# Amino acid replacements in a minibinder against a Fur family transcriptional regulator

Target, a Fur family transcriptional regulator from Azonexaceae: MIPDSCDETAVLDRAEASCRQRGASLTAIRREVLALLHRAPKGIKAYDLLEQIRHTRGNASPPTVYRALDFLIEQGLAHRIGRMNLFVACRHGKHSAPSLFLVCPKCNGVTELEDAAVVSSLYASLAATGHRLDSPEVEISAICPQCAAA

Starting binder: SNIEEEIIRELKNIMRFSDEYDFVIAYLQYLLHEYPDDPDIVRFLRRLIRIARRLRRRQRRRQRQ

Predicted starting complex, target first:
């Protein structure tokens, strides 16, 4: 059973309003992809997204999925975890750059670290050494609690 | 041909976005259904699928080592 669909609808409606304010459109397919990302908090691969989309759109093409993901990332609604080729929904919505992702090397699980103090310290250290982030995502390899207890 | 060049361009875009060969192979298989009556394009696509499957096997072996 899908948890509270009213919460999912509210998240998607807010994302749609945000896109409209920027002069863009969260089309039906883009909205559907974003919904699937929210249902996969540990991330999902593009191929698995395609297979799930095809349950409702039997003729969905890989370019349709790829372009929807590209749009969502451009809008700050999704992130690509390059180490694992996974896509995740952005949990804090906007204006948080960089996004910090904990990627477990044992189970490949992804957790977003939402901590403004850590982000501020990271920026301070980068500035002190003359470095600048070239990506809105920072991936950190860290063993998750489940794998650490095994 | 112009179609082959467009396919290569789109593959480059996909590969920059994601290097998962399952998705690349799915795209190429989709294109086989879009060009069923063009034997040159079908041959081109089947060759690319073979290459992609070989690269996927190499990638999987390296990940296990």
């Amino acid at each position: 059973m899908i948890p509270d669909s009213c919460d999912e609808t509210a998240v998607l409606d807010r994302a749609e309003a945000s896109c409209r304010q920027r002069g863009a459109s969260l089309t039906a397919i883009r909205r559907e992809v974003l919904a699937l990302l929210h249902r996969a908090p540990k991330g999902i691969k593009a191929y698995d997204l395609l297979e799930q989309i095809r349950h409702t759109r039997g003729n969905a093409s890989p370019p349709t999925v790829y372009r929807a993901l590209d749009f969502l990332i451009e809008q700050g609604l999704a992130h690509r975890i390059g180490r694992m080729n996974l896509f995740v929904a952005c949990r804090h919505g906007k204006h948080s750059a960089p996004s910090l992702f904990l990627v477990c090397p044992k189970c490949n699980g992804v957790t977003e670290l939402e901590d403004a103090a850590v982000v501020s310290s990271l920026y301070a250290s980068l500035a002190a050494t003359g470095h600048r982030l070239d990506s809105p995502e920072v991936e950190i390899s860290a063993i998750c609690p489940q794998c650490a207890a095994a | 041909s112009n179609i082959e060049e467009e396919i290569i361009r789109e593959l480059k875009n996909i590969m920059r976005f994601s290097d998962e060969y399952d998705f690349v192979i799915a795209y190429l298989q989709y294109l086989l259904h879009e060009y069923p009556d063009d034997p040159d394009i079908v041959r081109f696509l089947r060759r690319l699928i073979r290459i992609a499957r070989r690269l996927r096997r190499r990638q999987r072996r390296r990940q296990r080592q």

All structures and all changes in binding described here were computed, and none was checked by experiment.

## Mutant 1: E10A+A26I

In the starting binder, E10 on helix 1 grazed target Y66 and R67, and A26 on helix 2 lay against target Y47. Predicted affinity fell sharply, and no reliable complex emerged. Branched isoleucine may have crowded Y47, although E10A could also have contributed.

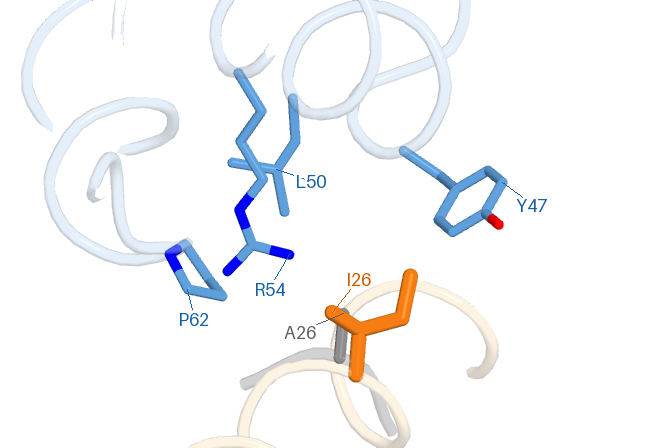
A26I near target Y47, L50 and P62, with the old side chain gray, the new one orange and target residues blue. Each close-up shows one of several predicted models, with close polar atoms joined by dashes; the text follows the consensus of the predictions, so the two can differ.

## Mutant 2: E10R+A26T

The same positions were changed, reversing the charge near target R67 and putting threonine beside target Y47. The predicted loss was large, and the binder could not be placed with confidence. Charge repulsion and crowding by another branched residue were both plausible causes.

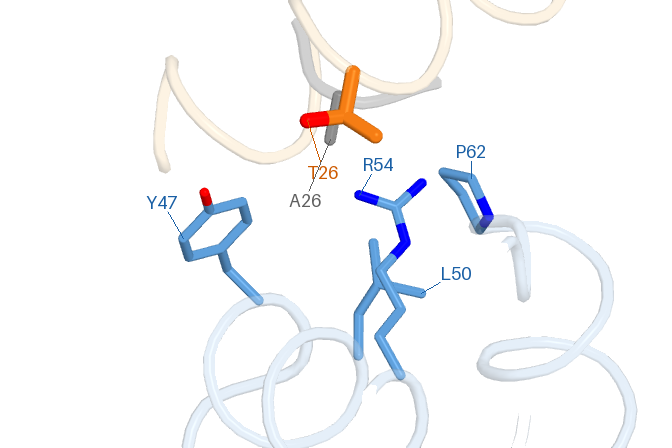
A26T near target Y47, L50 and P62.

## Mutant 3: S18Y+D22W

Binder S18, in the loop after helix 1, brushed target R80, N85 and F87, while D22 on helix 2 touched target Y47. This mutant badly underperformed in silico and had no dependable binding geometry. One or both aromatic side chains may have been too large.

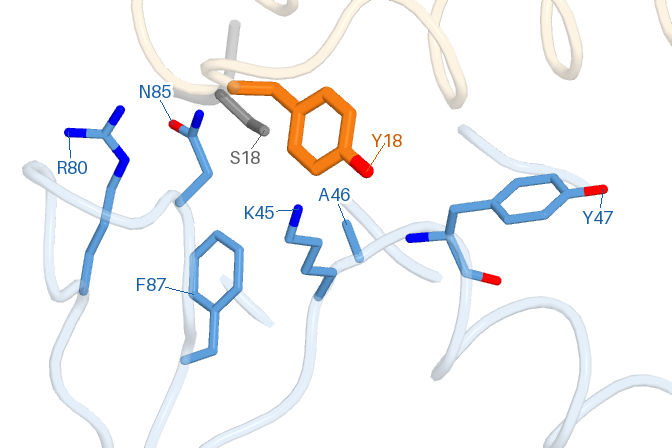
S18Y, laid onto the earlier design's pose, near target R80, N85 and F87.

## Mutant 4: D22N+Y27H

Binder D22 touched target Y47, and Y27, further along helix 2, rested on target P62 and P63. Predicted affinity was essentially unchanged, so the starting design was retained. Both new residues kept these contacts, suggesting that neither the acid nor the larger ring was essential. Elsewhere, binder F17 and E20 lost some interactions.

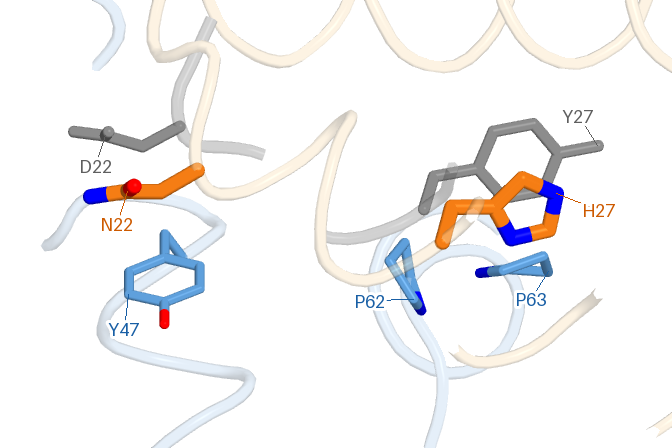
Y27H and D22N with target Y47, P62 and P63.

## Mutant 5: F17E+E20M

Binder F17, on helix 1, nestled among target Y66, L69, D70, I73 and F87, and its backbone hydrogen-bonded to target R80. Loop residue E20 touched target K45 and A46 and hydrogen-bonded to the backbone of A46 and Y47. The modelled interaction became far weaker, with no credible pose. Putting a charge into a mostly nonpolar patch and removing a carboxylate from the target's backbone were probably both costly.

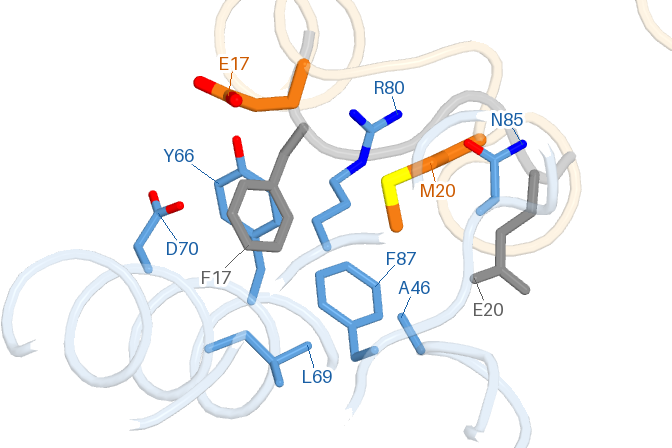
F17E and E20M near target A46, Y66, L69 and F87.

## Mutant 6: D19L+E20I

Both loop acids became hydrophobic: D19, which hydrogen-bonded to target N85, and E20, which engaged the backbone of target A46 and Y47. A large predicted loss followed, and the complex was uncertain. Neither new side chain could accept hydrogen bonds, but their separate effects were unresolved.

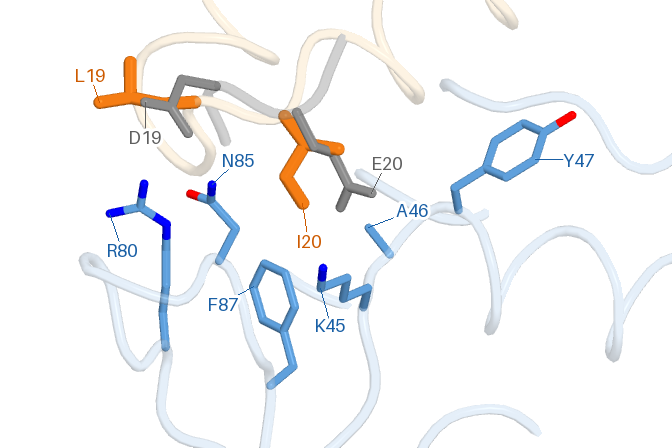
E20I and D19L near target A46, Y47 and N85.

## Mutant 7: E10Q+E20W

Binder E10 lay at the edge of target Y66 and R67, while E20 held the target backbone at A46 and Y47. The mutant underperformed in silico and yielded no trustworthy pose. Tryptophan presumably could not reproduce the carboxylate's hydrogen bonds, though E10Q also removed a charge.

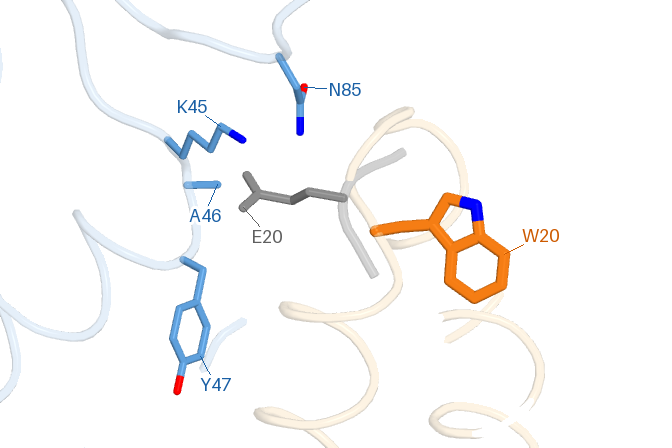
E20W near target K45, A46 and Y47.

## Mutant 8: E10N+E20R

The same glutamates, near target R67 and K45 respectively, became asparagine and arginine. Predicted affinity fell, and the binder's placement was unreliable. Arginine donates hydrogen bonds rather than accepting them, and may also have been repelled by K45. The share of E10N was unknown.

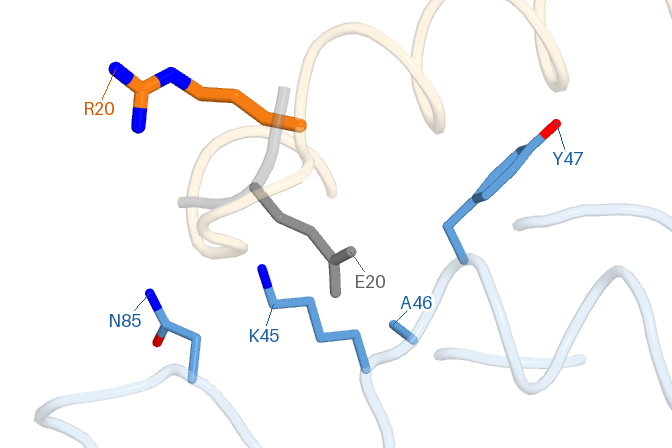
E20R near target K45, A46 and Y47.

## Mutant 9: I14L

Binder I14, on helix 1, made only glancing contact with target Y66. The modelled interaction stayed about as strong, and the replacement was not kept. Leucine sat more fully against Y66, but binder F17 lost its contacts with target I73 and R80, and E20 its hydrogen bond to target A46. These changes may have cancelled out.

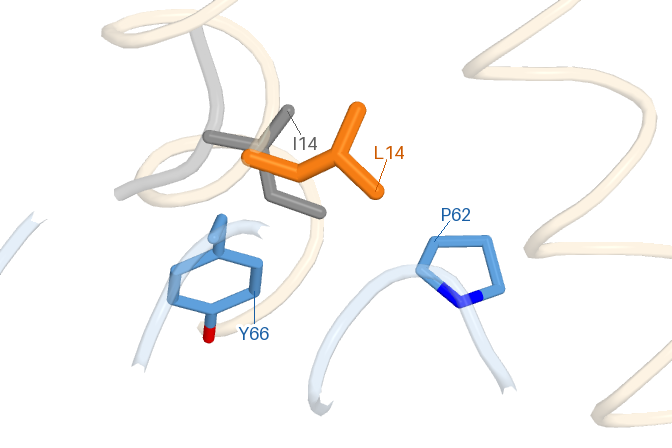
I14L with target P62 and Y66.

## Mutant 10: N13L+S18E

Binder N13, on helix 1, skimmed target Y66, and S18 lay loosely by target R80, N85 and F87. There was no clear predicted gain or loss, so the starting design remained the best so far.

The binder shifted: L13 met target P63, Y66 and R67, while E18 hydrogen-bonded to target Y66 and the Y47 backbone. Hydrogen bonds to target R80 and N85 disappeared, so one set of contacts had apparently been traded for another.

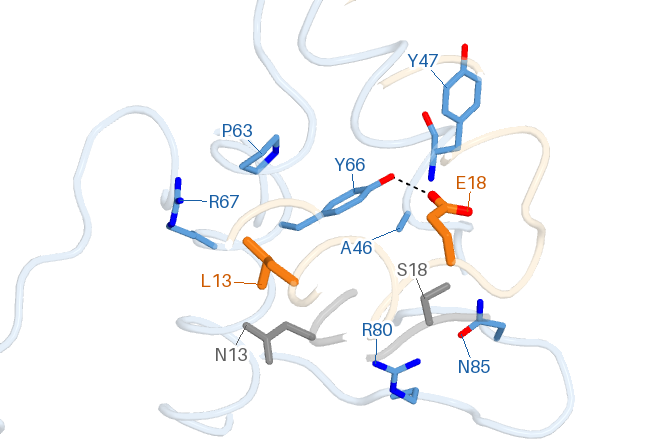
S18E and N13L with target Y47, P63, Y66 and R67.

## Mutant 11: E4Q+F17L

Binder E4, early in helix 1, had no persistent target contact, whereas F17 occupied the patch around target Y66, L69 and F87. Predicted affinity rose, making this the best design so far and the basis for subsequent mutants.

Q4 also stayed clear of the target. L17 kept Y66, L69, F87 and the backbone hydrogen bond to target R80, but gave up target D70 and I73. The smaller hydrophobic residue may have fitted more easily, although an indirect effect of E4Q could not be excluded.

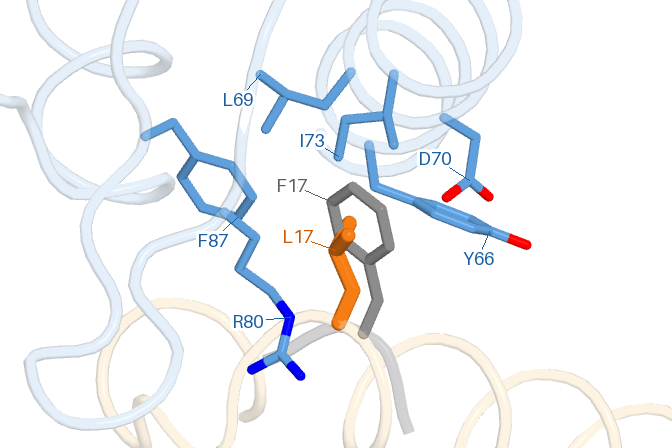
F17L with target Y66, L69, R80 and F87.

## Mutant 12: D22S+Y30F

On helix 2, D22 touched target Y47 and Y30 covered target S61, P62 and P63. The mutant performed comparably in silico and was not adopted. Both new residues preserved these contacts, implying that the tyrosine hydroxyl mattered little and that a small neutral residue sufficed at position 22.

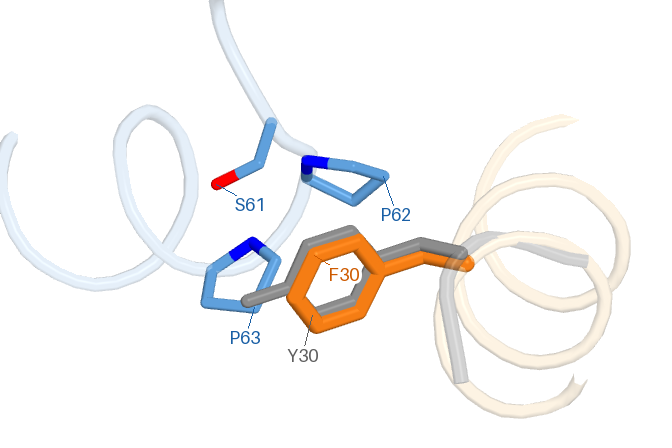
Y30F with target S61, P62 and P63.

## Mutant 13: E20D

In the best design so far, E20 touched target K45 and Y47 and hydrogen-bonded to the backbone of A46 and Y47. The modelled interaction got stronger, and E20D was carried forward.

Aspartate kept both backbone interactions, and binder S18 gained a hydrogen bond to target N85. Backbone NH groups at the start of a helix suit a carboxylate, and the shorter, less flexible side chain probably seated the loop better.

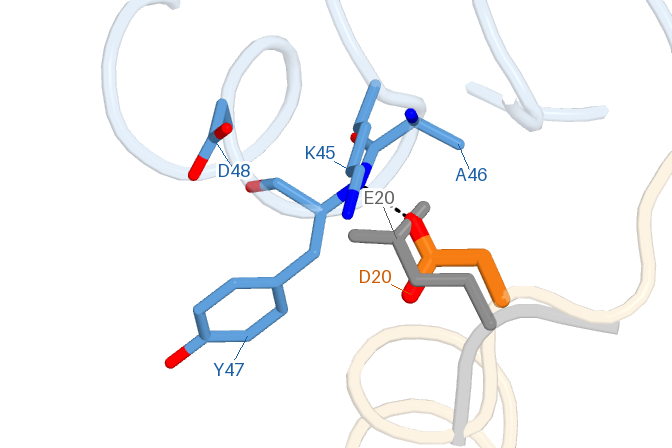
E20D with target K45, A46 and Y47.

## Mutant 14: F23E+Y30R

Binder F23, on helix 2, sat among target A46, Y47, L50, P62, V65 and Y66, while Y30 covered target S61, P62 and P63. Predicted affinity fell steeply, leaving no convincing complex. Burying glutamate in a hydrophobic pocket was the likeliest cause, though losing the ring at position 30 may have added to it.

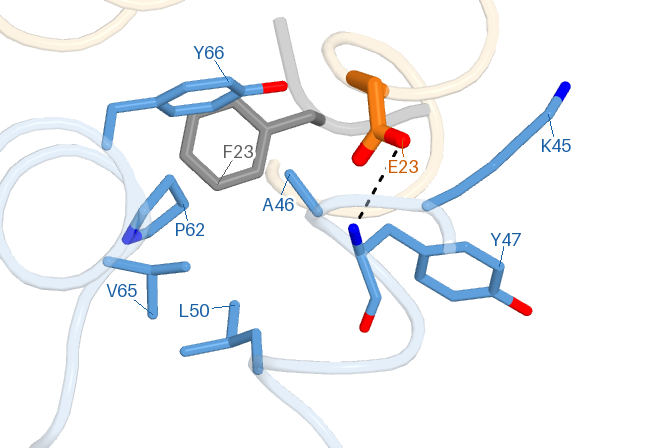
F23E near target Y47, L50, V65 and Y66.

## Mutant 15: N13V+A26S

Binder N13 lightly touched target Y66, and A26 lay against target Y47. The result was a large predicted loss. V13 contacted Y66 and S26 still met Y47, so the contacts did not explain it. Both residues favor helices less than alanine does, and position 26 may dislike added bulk or polarity, but neither replacement was tested alone.

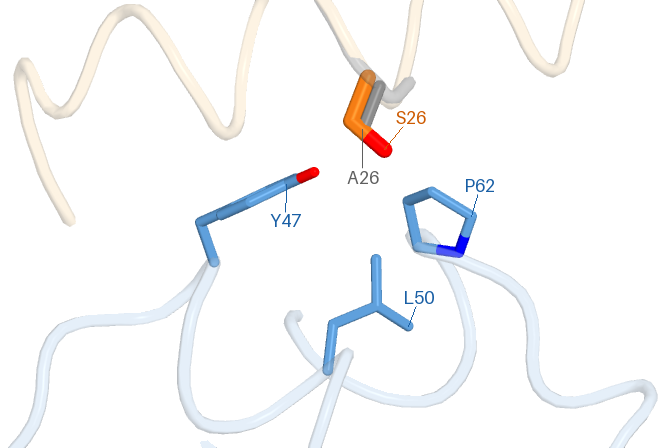
A26S with target Y47, L50 and P62.

## Mutant 16: S18Q+D19I

Binder S18 and D19 both hydrogen-bonded to target N85, and S18 also touched target F87. The mutant outperformed the best design so far in silico, and both replacements were kept.

Q18 reached target G82 and bonded to N85 through its own backbone, while I19 lay against target A46 and F87. Binder R16 took over from L17 the backbone hydrogen bond to target R80. The new nonpolar contact plausibly helped, which suggested that mutant 6, with leucine here, had suffered mainly from losing the acid at position 20.

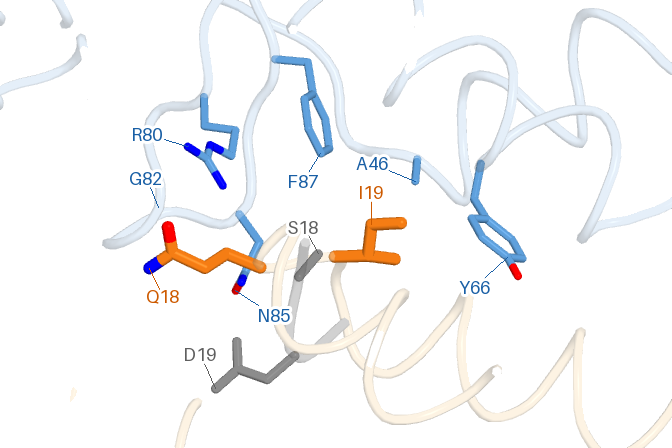
S18Q and D19I with target A46, G82, N85 and F87.

## Mutant 17: I14L

This replacement was repeated in the current design, where I14 already rested against target Y66. Predicted affinity held steady, and isoleucine was retained. Leucine made the same contact, so the two isomers appeared interchangeable here.

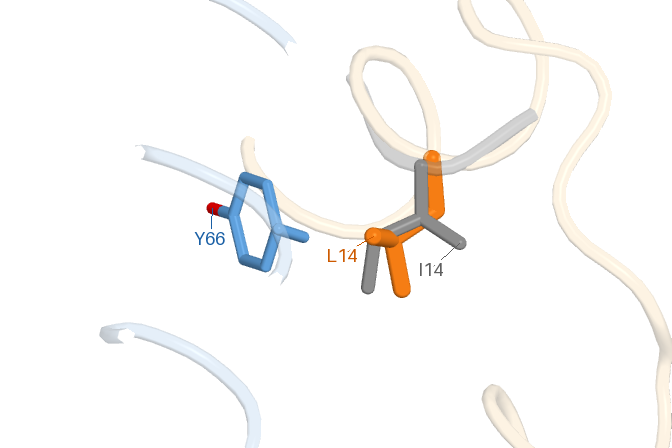
I14L with target Y66.

## The final design

Mutant 16 was the best overall, carrying E4Q+F17L+S18Q+D19I+E20D. Its interface was modelled with confidence, and its predicted gain over the start was large.

Final binder: SNIQEEIIRELKNIMRLQIDYDFVIAYLQYLLHEYPDDPDIVRFLRRLIRIARRLRRRQRRRQRQ

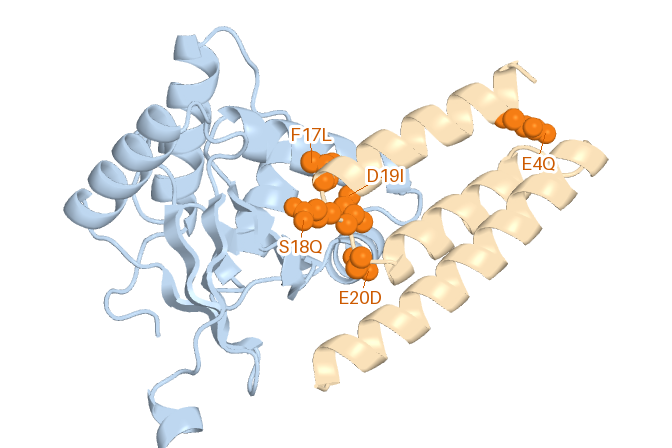
The final complex, with the target pale blue, the binder pale orange and side chains that differ from the start as orange spheres.

## What the target wants from a binder

The predictions favored a carboxylate at binder position 20, preferably aspartate, facing the backbone of target A46 and Y47. Nonpolar residues surrounded it: F23 in the pocket lined by target Y47, L50, V65 and Y66, I19 against target A46 and F87, and L17, which ended up beside target D70. Binder Q18 and R16 added backbone hydrogen bonds to target N85 and R80.

Along helix 2, the models favored alanine at position 26 and small polar residues at 22, both against target Y47, with rings at 27 and 30 over target P62 and P63. On helix 1, isoleucine or leucine at 14 suited target Y66, while E10 and R16 formed salt bridges with target R67 and D70 in the final model.

Predicted losses accompanied removing the acid at binder position 20 or 10, charging 17, 23 or 30, enlarging 26, and placing large aromatics at 18 and 22. All came from paired replacements, so each warning was less certain than the isolated preference for D20.